User: The target is a DUF3168 domain-containing protein from Caulobacteraceae: MNSTATIFARLAAVAPSLATWNNAPAIFNEAAPDDFLSQEPKPSKPFLIIAVPTRDEALETFTETGRLIVQDVRGYQRRTGSAAGLEALMRQVRDLFHNRPGDLVITGGKCDVARVTGPVQSPTTDEAYTGRRVTIRLDLVNT

The starting design is an 83-residue minibinder: GYLKIKDDEIYYKVEDGELKLKSKSQSFIVELKDGFLLNVPGENISYLIDKDGNATKITSAKEFKEIIATAKDAELHKGTELN

Predicted structure:
């Protein structure tokens, strides 16, 4: 069971309004490519980063085994004086996962619990961008 | 099978209904109804790989959306040279 791939597949399938890179939605693992970040003109639409899990722990019940995952999705957009569009995107990302464990595609298992907090501020190293993040908790159960 | 994506080389084969990879970089593998979507997230370059191992580069966002809509399963290949 791999939470990063599961989150990617869900985000890509719904295709929120995102920048594109190489003819796919700009949804990146851990970091955006330098070529994407340095392009000119900068993309007018946001991009998403799936962060490395901050928790990945054994989940054991009387009848089930699996993984407890805590993992951020971060969105970034060119700073324009308003973050309303980015905030709306990140609420859409939250709504894709919050209380929707049945919508997830998972190798060798199922998702029992999907809870999301945020969006909240996400730091940037490039002041040309503003960022938000949601934090997703997944309880994944082996089947 | 063989793909070169910028500075990464990906060796692959379809065996027993599975896409197996050897590469330096991580890749998303999305199982589809009739094949696999391989996405290299560092470059966001995508290939459709059929059950016979034939790879076709995805060249439109509309095509990508149509293909990913048939997803049955998803997996992350961590790369064989990264621990």
């Amino acid at each position: 069971m791999n939470s990063t791939a599961t989150i990617f597949a869900r985000l890509a399938a719904v295709a929120p309004s995102l920048a594109t890179w190489n003819n796919a939605p700009a949804i990146f693992n851990e970091a955006a490519p330098d070529d994407f970040l340095s392009q000119e003109p900068k993309p007018s639409k946001p991009f998403l980063i799936i962060a490395v899990p901050t928790r990945d722990e054994a989940l054991e019940t009387f009848t089930e085994t699996g993984r407890l995952i805590v993992q951020d999705v971060r969105g970034y957009q060119r700073r324009t004086g308003s973050a309303a569009g980015l905030e709306a995107l990140m609420r859409q990302v939250r709504d894709l996962f919050h209380n929707r464990p049945g919508d997830l595609v998972i190798t060798g298992g199922k998702c029992d619990v999907a809870r999301v907090t945020g969006p909240v501020q996400s730091p940037t190293t490039d002041e040309a961008y503003t960022g938000r993040r949601v934090t997703i908790r997944l309880d994944l159960v082996n089947t | 099978g063989y793909l070169k994506i910028k500075d990464d080389e990906i060796y692959y084969k379809v065996e027993d209904g599975e896409l197996k990879l050897k590469s330096k970089s991580q890749s998303f593998i999305v199982e589809l109804k009739d094949g696999f979507l391989l996405n290299v997230p560092g470059e966001n370059i995508s290939y459709l790989i059929d059950k016979d191992g034939n790879a076709t580069k995805i060249t439109s966002a509309k095509e990508f959306k149509e293909i990913i809509a048939t997803a049955k399963d998803a997996e992350l290949h961590k790369g064989t040279e990264l621990n």

How does it sit on the target?

Expert: Binder strand residues F28, V30 and N39 gather around the target's helical F8, while binder F64 and I68 rest against target A12. Binder N44 hydrogen-bonds to the target's loop backbone at W21, A24 and P25, and binder D73 and A74 bond to target T107. All structures and outcomes here are computed, with no measured affinities behind them.

User: What happens with F28→L, E43→T and N44→G in the binder?

Expert: The predicted effect is negative. Originally, F28 touches target T4, A5, F8 and N29, E43 makes a backbone hydrogen bond to target N22, and N44 grips the same loop. The variant cannot be placed reliably. Losing an aromatic ring or a hydrogen-bonding amide could each matter, but their effects are not separated.

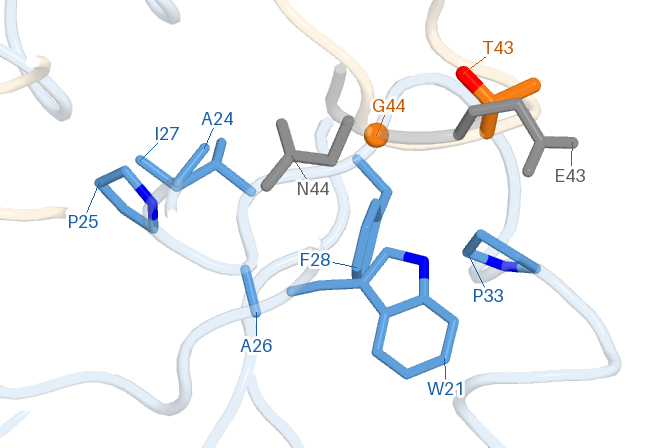
Binder N44→G and E43→T near target W21, A24 to F28 and P33, with old side chains gray, new ones orange and target residues blue. Each close-up shows one of several predicted models, with close polar atoms joined by dashes; the text goes by what most predictions agree on, which may be fewer bonds.

User: What about A74→Q?

Expert: Against the start, its predicted effect is negative. A74 fits against target A5 while its backbone bonds to target T107. No dependable pose emerges with glutamine, which may be too long for that space.

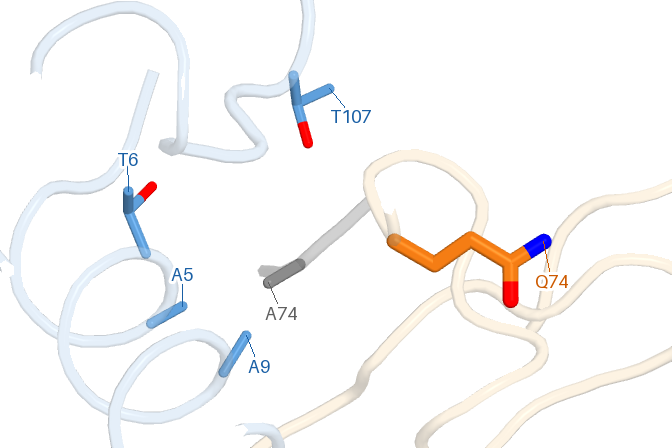
Binder A74→Q, laid onto the earlier design's pose, near target A5, T6, A9 and T107.

User: And T59→K?

Expert: The prediction is neutral, so the start stays. Both residues hydrogen-bond to target N23 through the backbone, which probably makes the side chain less important.

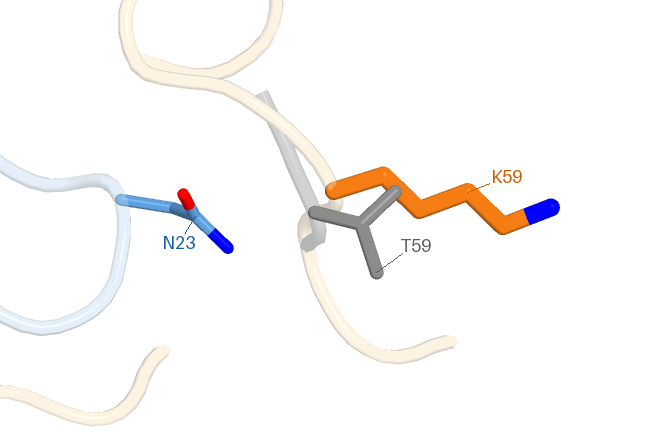
Binder T59→K beside target N23.

User: How do F28→Y, D73→L and L76→F fare?

Expert: Together they have a negative predicted effect. In the start, F28 lies against the target helix, D73 bonds to target T107 and L76 touches target N2. The variant's placement is uncertain. Added bulk or lost polarity could be responsible, but no single substitution can be blamed.

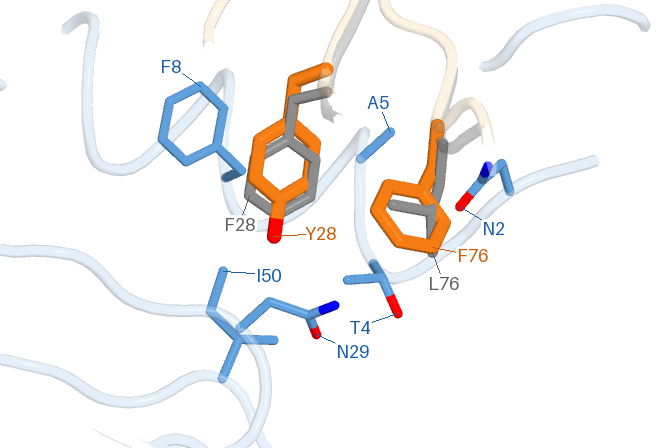
Binder F28→Y and L76→F among target N2, T4, A5, F8, N29 and I50.

User: What about G42→K, A61→L and I68→A?

Expert: The predicted effect is strongly positive, and this becomes the best design so far. Where A61 only grazes target N23, leucine packs against target A24 and P25, plausibly burying more nonpolar surface. A68 keeps target A12 but gives up A13, and position 42 still just brushes target P33. Nearby, binder P41 and N44 gain backbone bonds to target W21 and N22, respectively, while binder E43 loses its own and K6 its salt bridge. The credit belongs to the set.

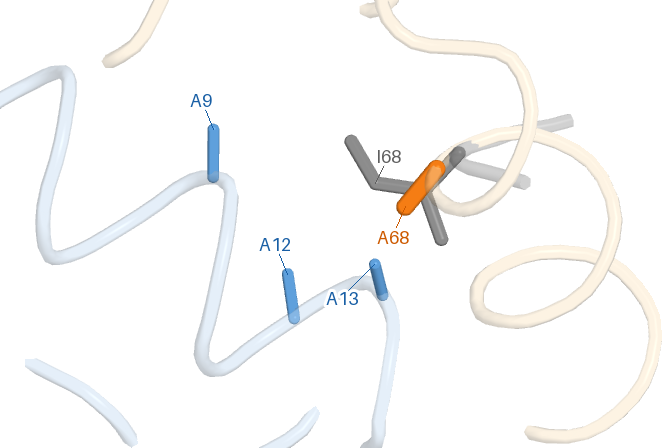
Binder I68→A facing target A9, A12 and A13.

User: On that design, what does F64→M do?

Expert: It comes out negative in the prediction. The ring covers target N23, A24 and P25, whereas methionine touches A12 and P25, and the newly gained backbone bonds disappear. A broad, rigid ring may support this target loop better than a flexible chain.

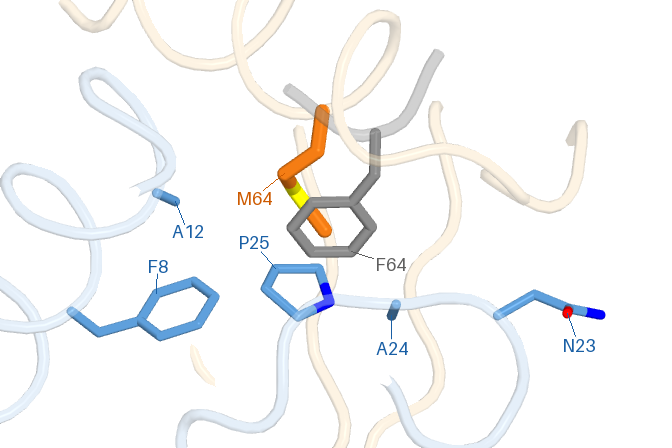
Binder F64→M near target F8, A12, N23, A24 and P25.

User: And D73→L alone?

Expert: The predicted effect is strongly negative. Aspartate lies against target T107 in the best design so far, and leucine leaves no trustworthy pose. A purely nonpolar side chain may be a poor neighbour for the threonine's hydroxyl and backbone.

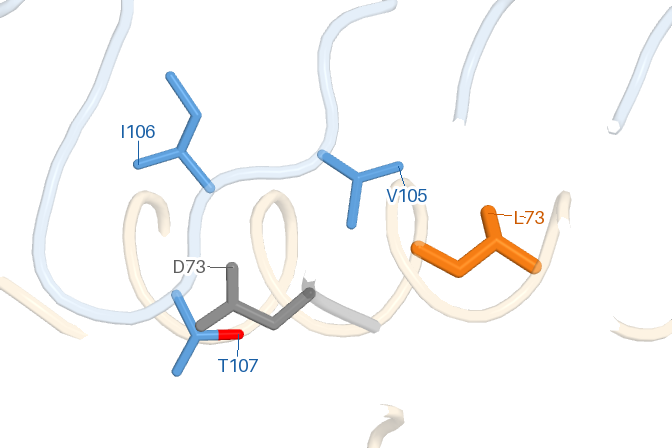
Binder D73→L, laid onto the earlier design's pose, beside target V105, I106 and T107.

User: What does V30→I do?

Expert: Its predicted effect is positive, and it is carried forward. Valine touches target F8, while isoleucine also reaches A9, its extra carbon probably filling space against this nonpolar helix face. Binder K6 regains its salt bridge with target D35, although binder S46 loses a bond to target N22.

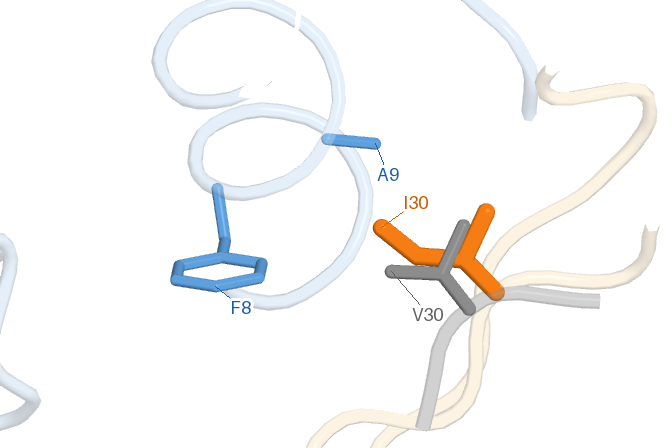
Binder V30→I against target F8 and A9.

User: How about P41→Q?

Expert: The prediction is positive, so Q41 joins the best design so far. Proline only skims target W21, F28 and P33. Glutamine packs against target F28 and hydrogen-bonds to the backbone of target I27 and N29, suggesting that its amide satisfies groups that proline's ring cannot. Binder I45 also gains contact with target N22.

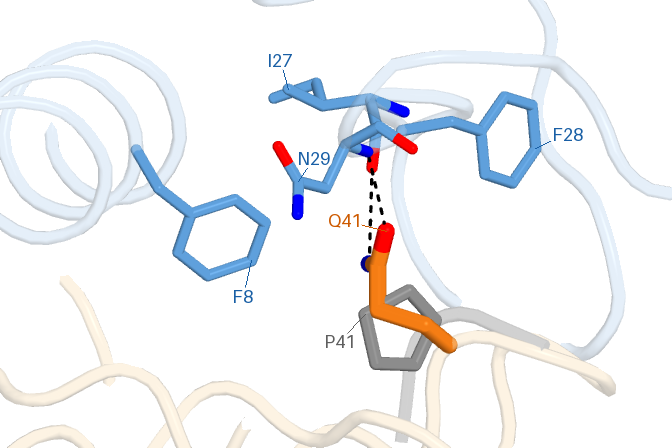
Binder P41→Q near target F8, I27, F28 and N29.

User: What comes of N39→Q, L61→V and D73→K?

Expert: Their combined predicted effect is neutral, and none is kept. Position 39 still touches target F8, and position 61 keeps target T20 while trading A24 for N23. K73 stays against target T107 without aspartate's hydrogen bonds, so those bonds seem dispensable, at least in this combination.

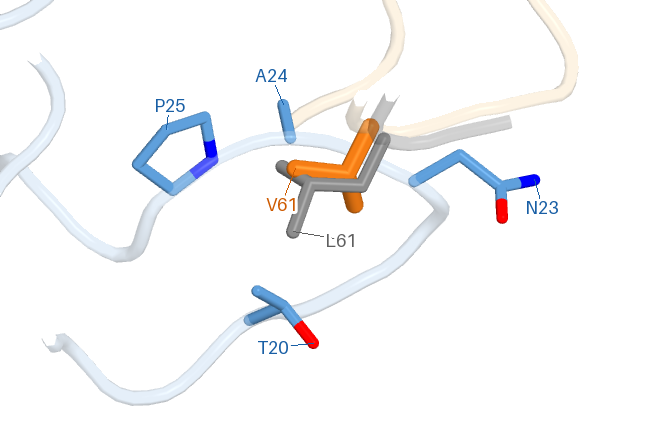
Binder L61→V near target T20, N23, A24 and P25.

User: And S60→T?

Expert: Essentially no change is predicted, and serine stays. Either residue barely reaches target N23, so the added methyl appears to have little to rest on.

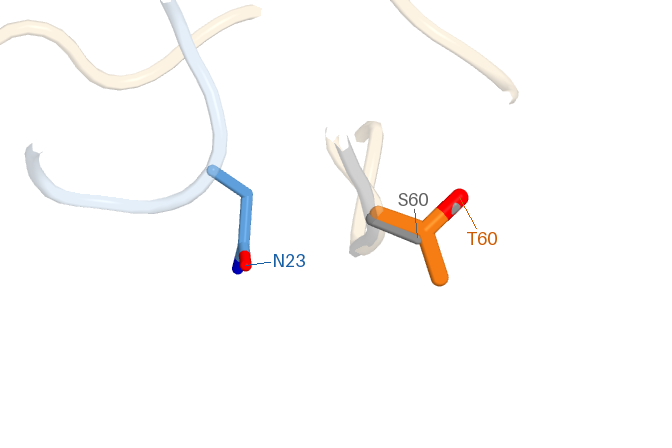
Binder S60→T beside target N23.

User: What about K42→L?

Expert: This variant is predicted to be neutral and is not kept. Leucine, like lysine, only brushes target W21 and P33. Binder Q26 and E43 gain packing on target N29 and W21, respectively, but E43 also nears the like-charged target D35, perhaps offsetting that.

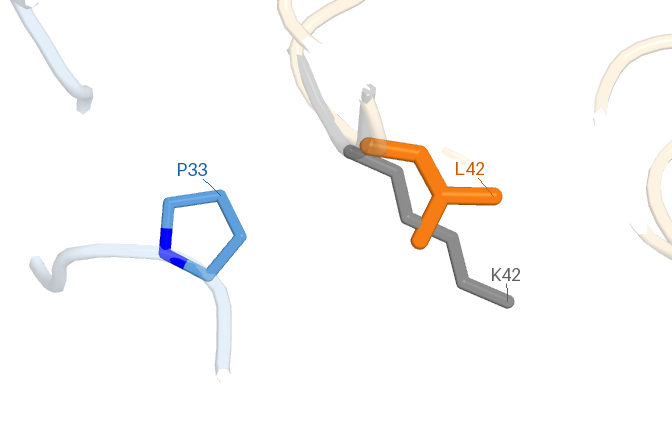
Binder K42→L beside target P33.

User: How does S60→L fare?

Expert: The predicted effect is neutral, so serine remains. Despite its size, leucine is just as marginal to target N23. Neighbouring binder L61 picks up contact with that residue, without evident benefit.

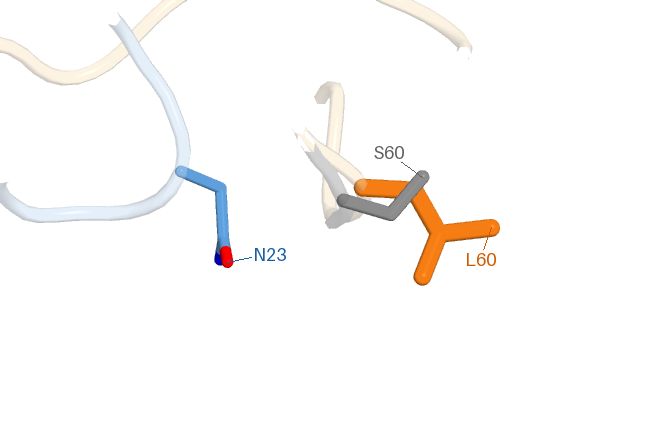
Binder S60→L beside target N23.

User: What happens with K6→Y?

Expert: It makes no appreciable predicted difference, and lysine is retained. The salt bridge to target D35 goes, and tyrosine finds no lasting partner. That bridge comes and goes across variants, which suggests it contributes little.

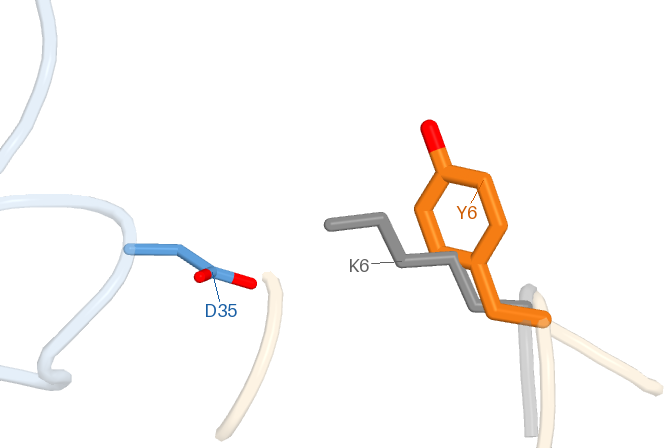
Binder K6→Y near target D35.

User: And I58→T?

Expert: The prediction is neutral, leaving isoleucine in place. Both residues sit at the fringe of target N23, probably too peripheral for polarity to matter.

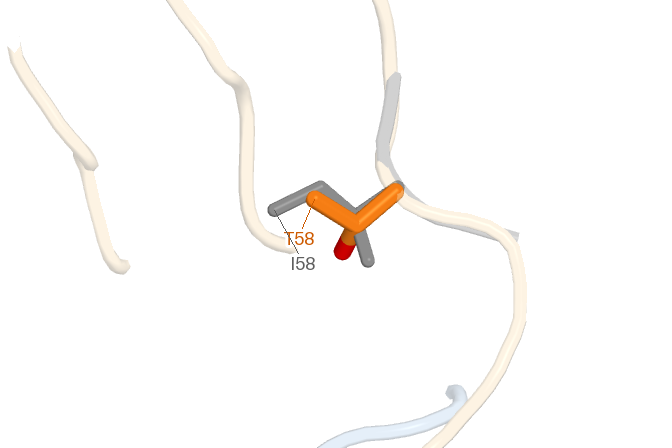
Binder I58→T, with no target residue close enough to draw.

User: What about I58→Q?

Expert: Its predicted effect is also neutral, and it is not adopted. Glutamine scarcely meets target N23, just like isoleucine. Binder T59 loses its backbone bond there, while binder Q26 and A68 gain packing on target N29 and A13, respectively.

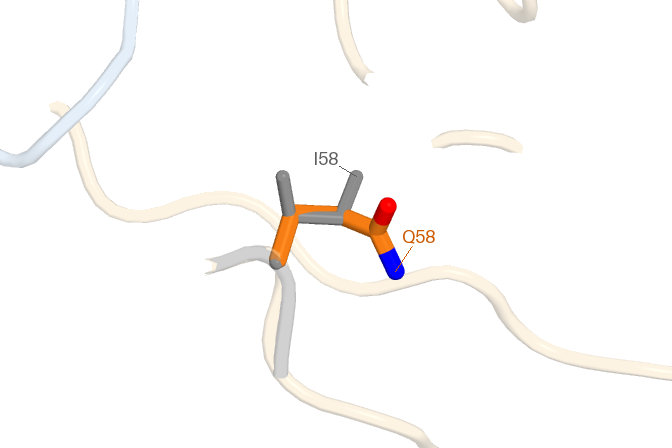
Binder I58→Q, with no target residue near enough to show.

User: Which design is best overall?

Expert: The one carrying V30→I, P41→Q, G42→K, A61→L and I68→A: GYLKIKDDEIYYKVEDGELKLKSKSQSFIIELKDGFLLNVQKENISYLIDKDGNATKITSLKEFKEIAATAKDAELHKGTELN

Relative to the start, the predicted effect is strongly positive, and the interface is modelled with confidence.

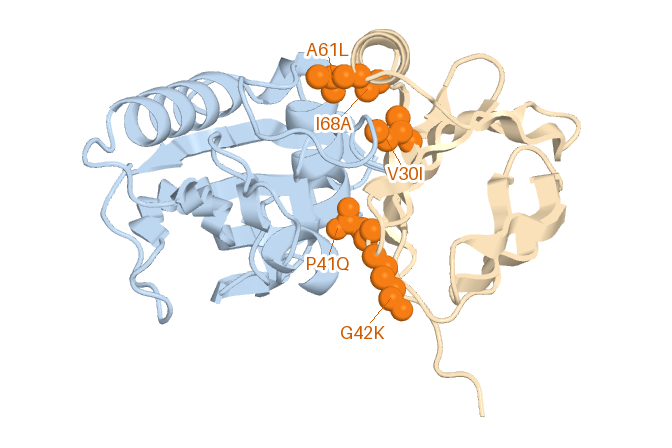
The whole final complex, with the target pale blue, the binder pale orange and side chains that differ from the start as orange spheres.

User: What does this target want from a binder?

Expert: The predictions favor nonpolar packing on the target helix, with binder F28 and I30 around target F8 and a small A74 against target A5. Over the target loop around A24, they favor aromatic binder F64 beside an aliphatic residue at 61, though leucine's gain is seen only in combination. Amides at binder 41 and 44 supply hydrogen bonds to the target backbone, with the clearer evidence for Q41.

They disfavor glutamine at binder 74, methionine at 64 and especially leucine at 73, where aspartate or, in combination, lysine is accommodated. Variants replacing binder F28 or N44 also fare worse, though always with other substitutions present. The substitutions tried alone at binder 6, 42, 58, 59 and 60 leave predicted binding about the same.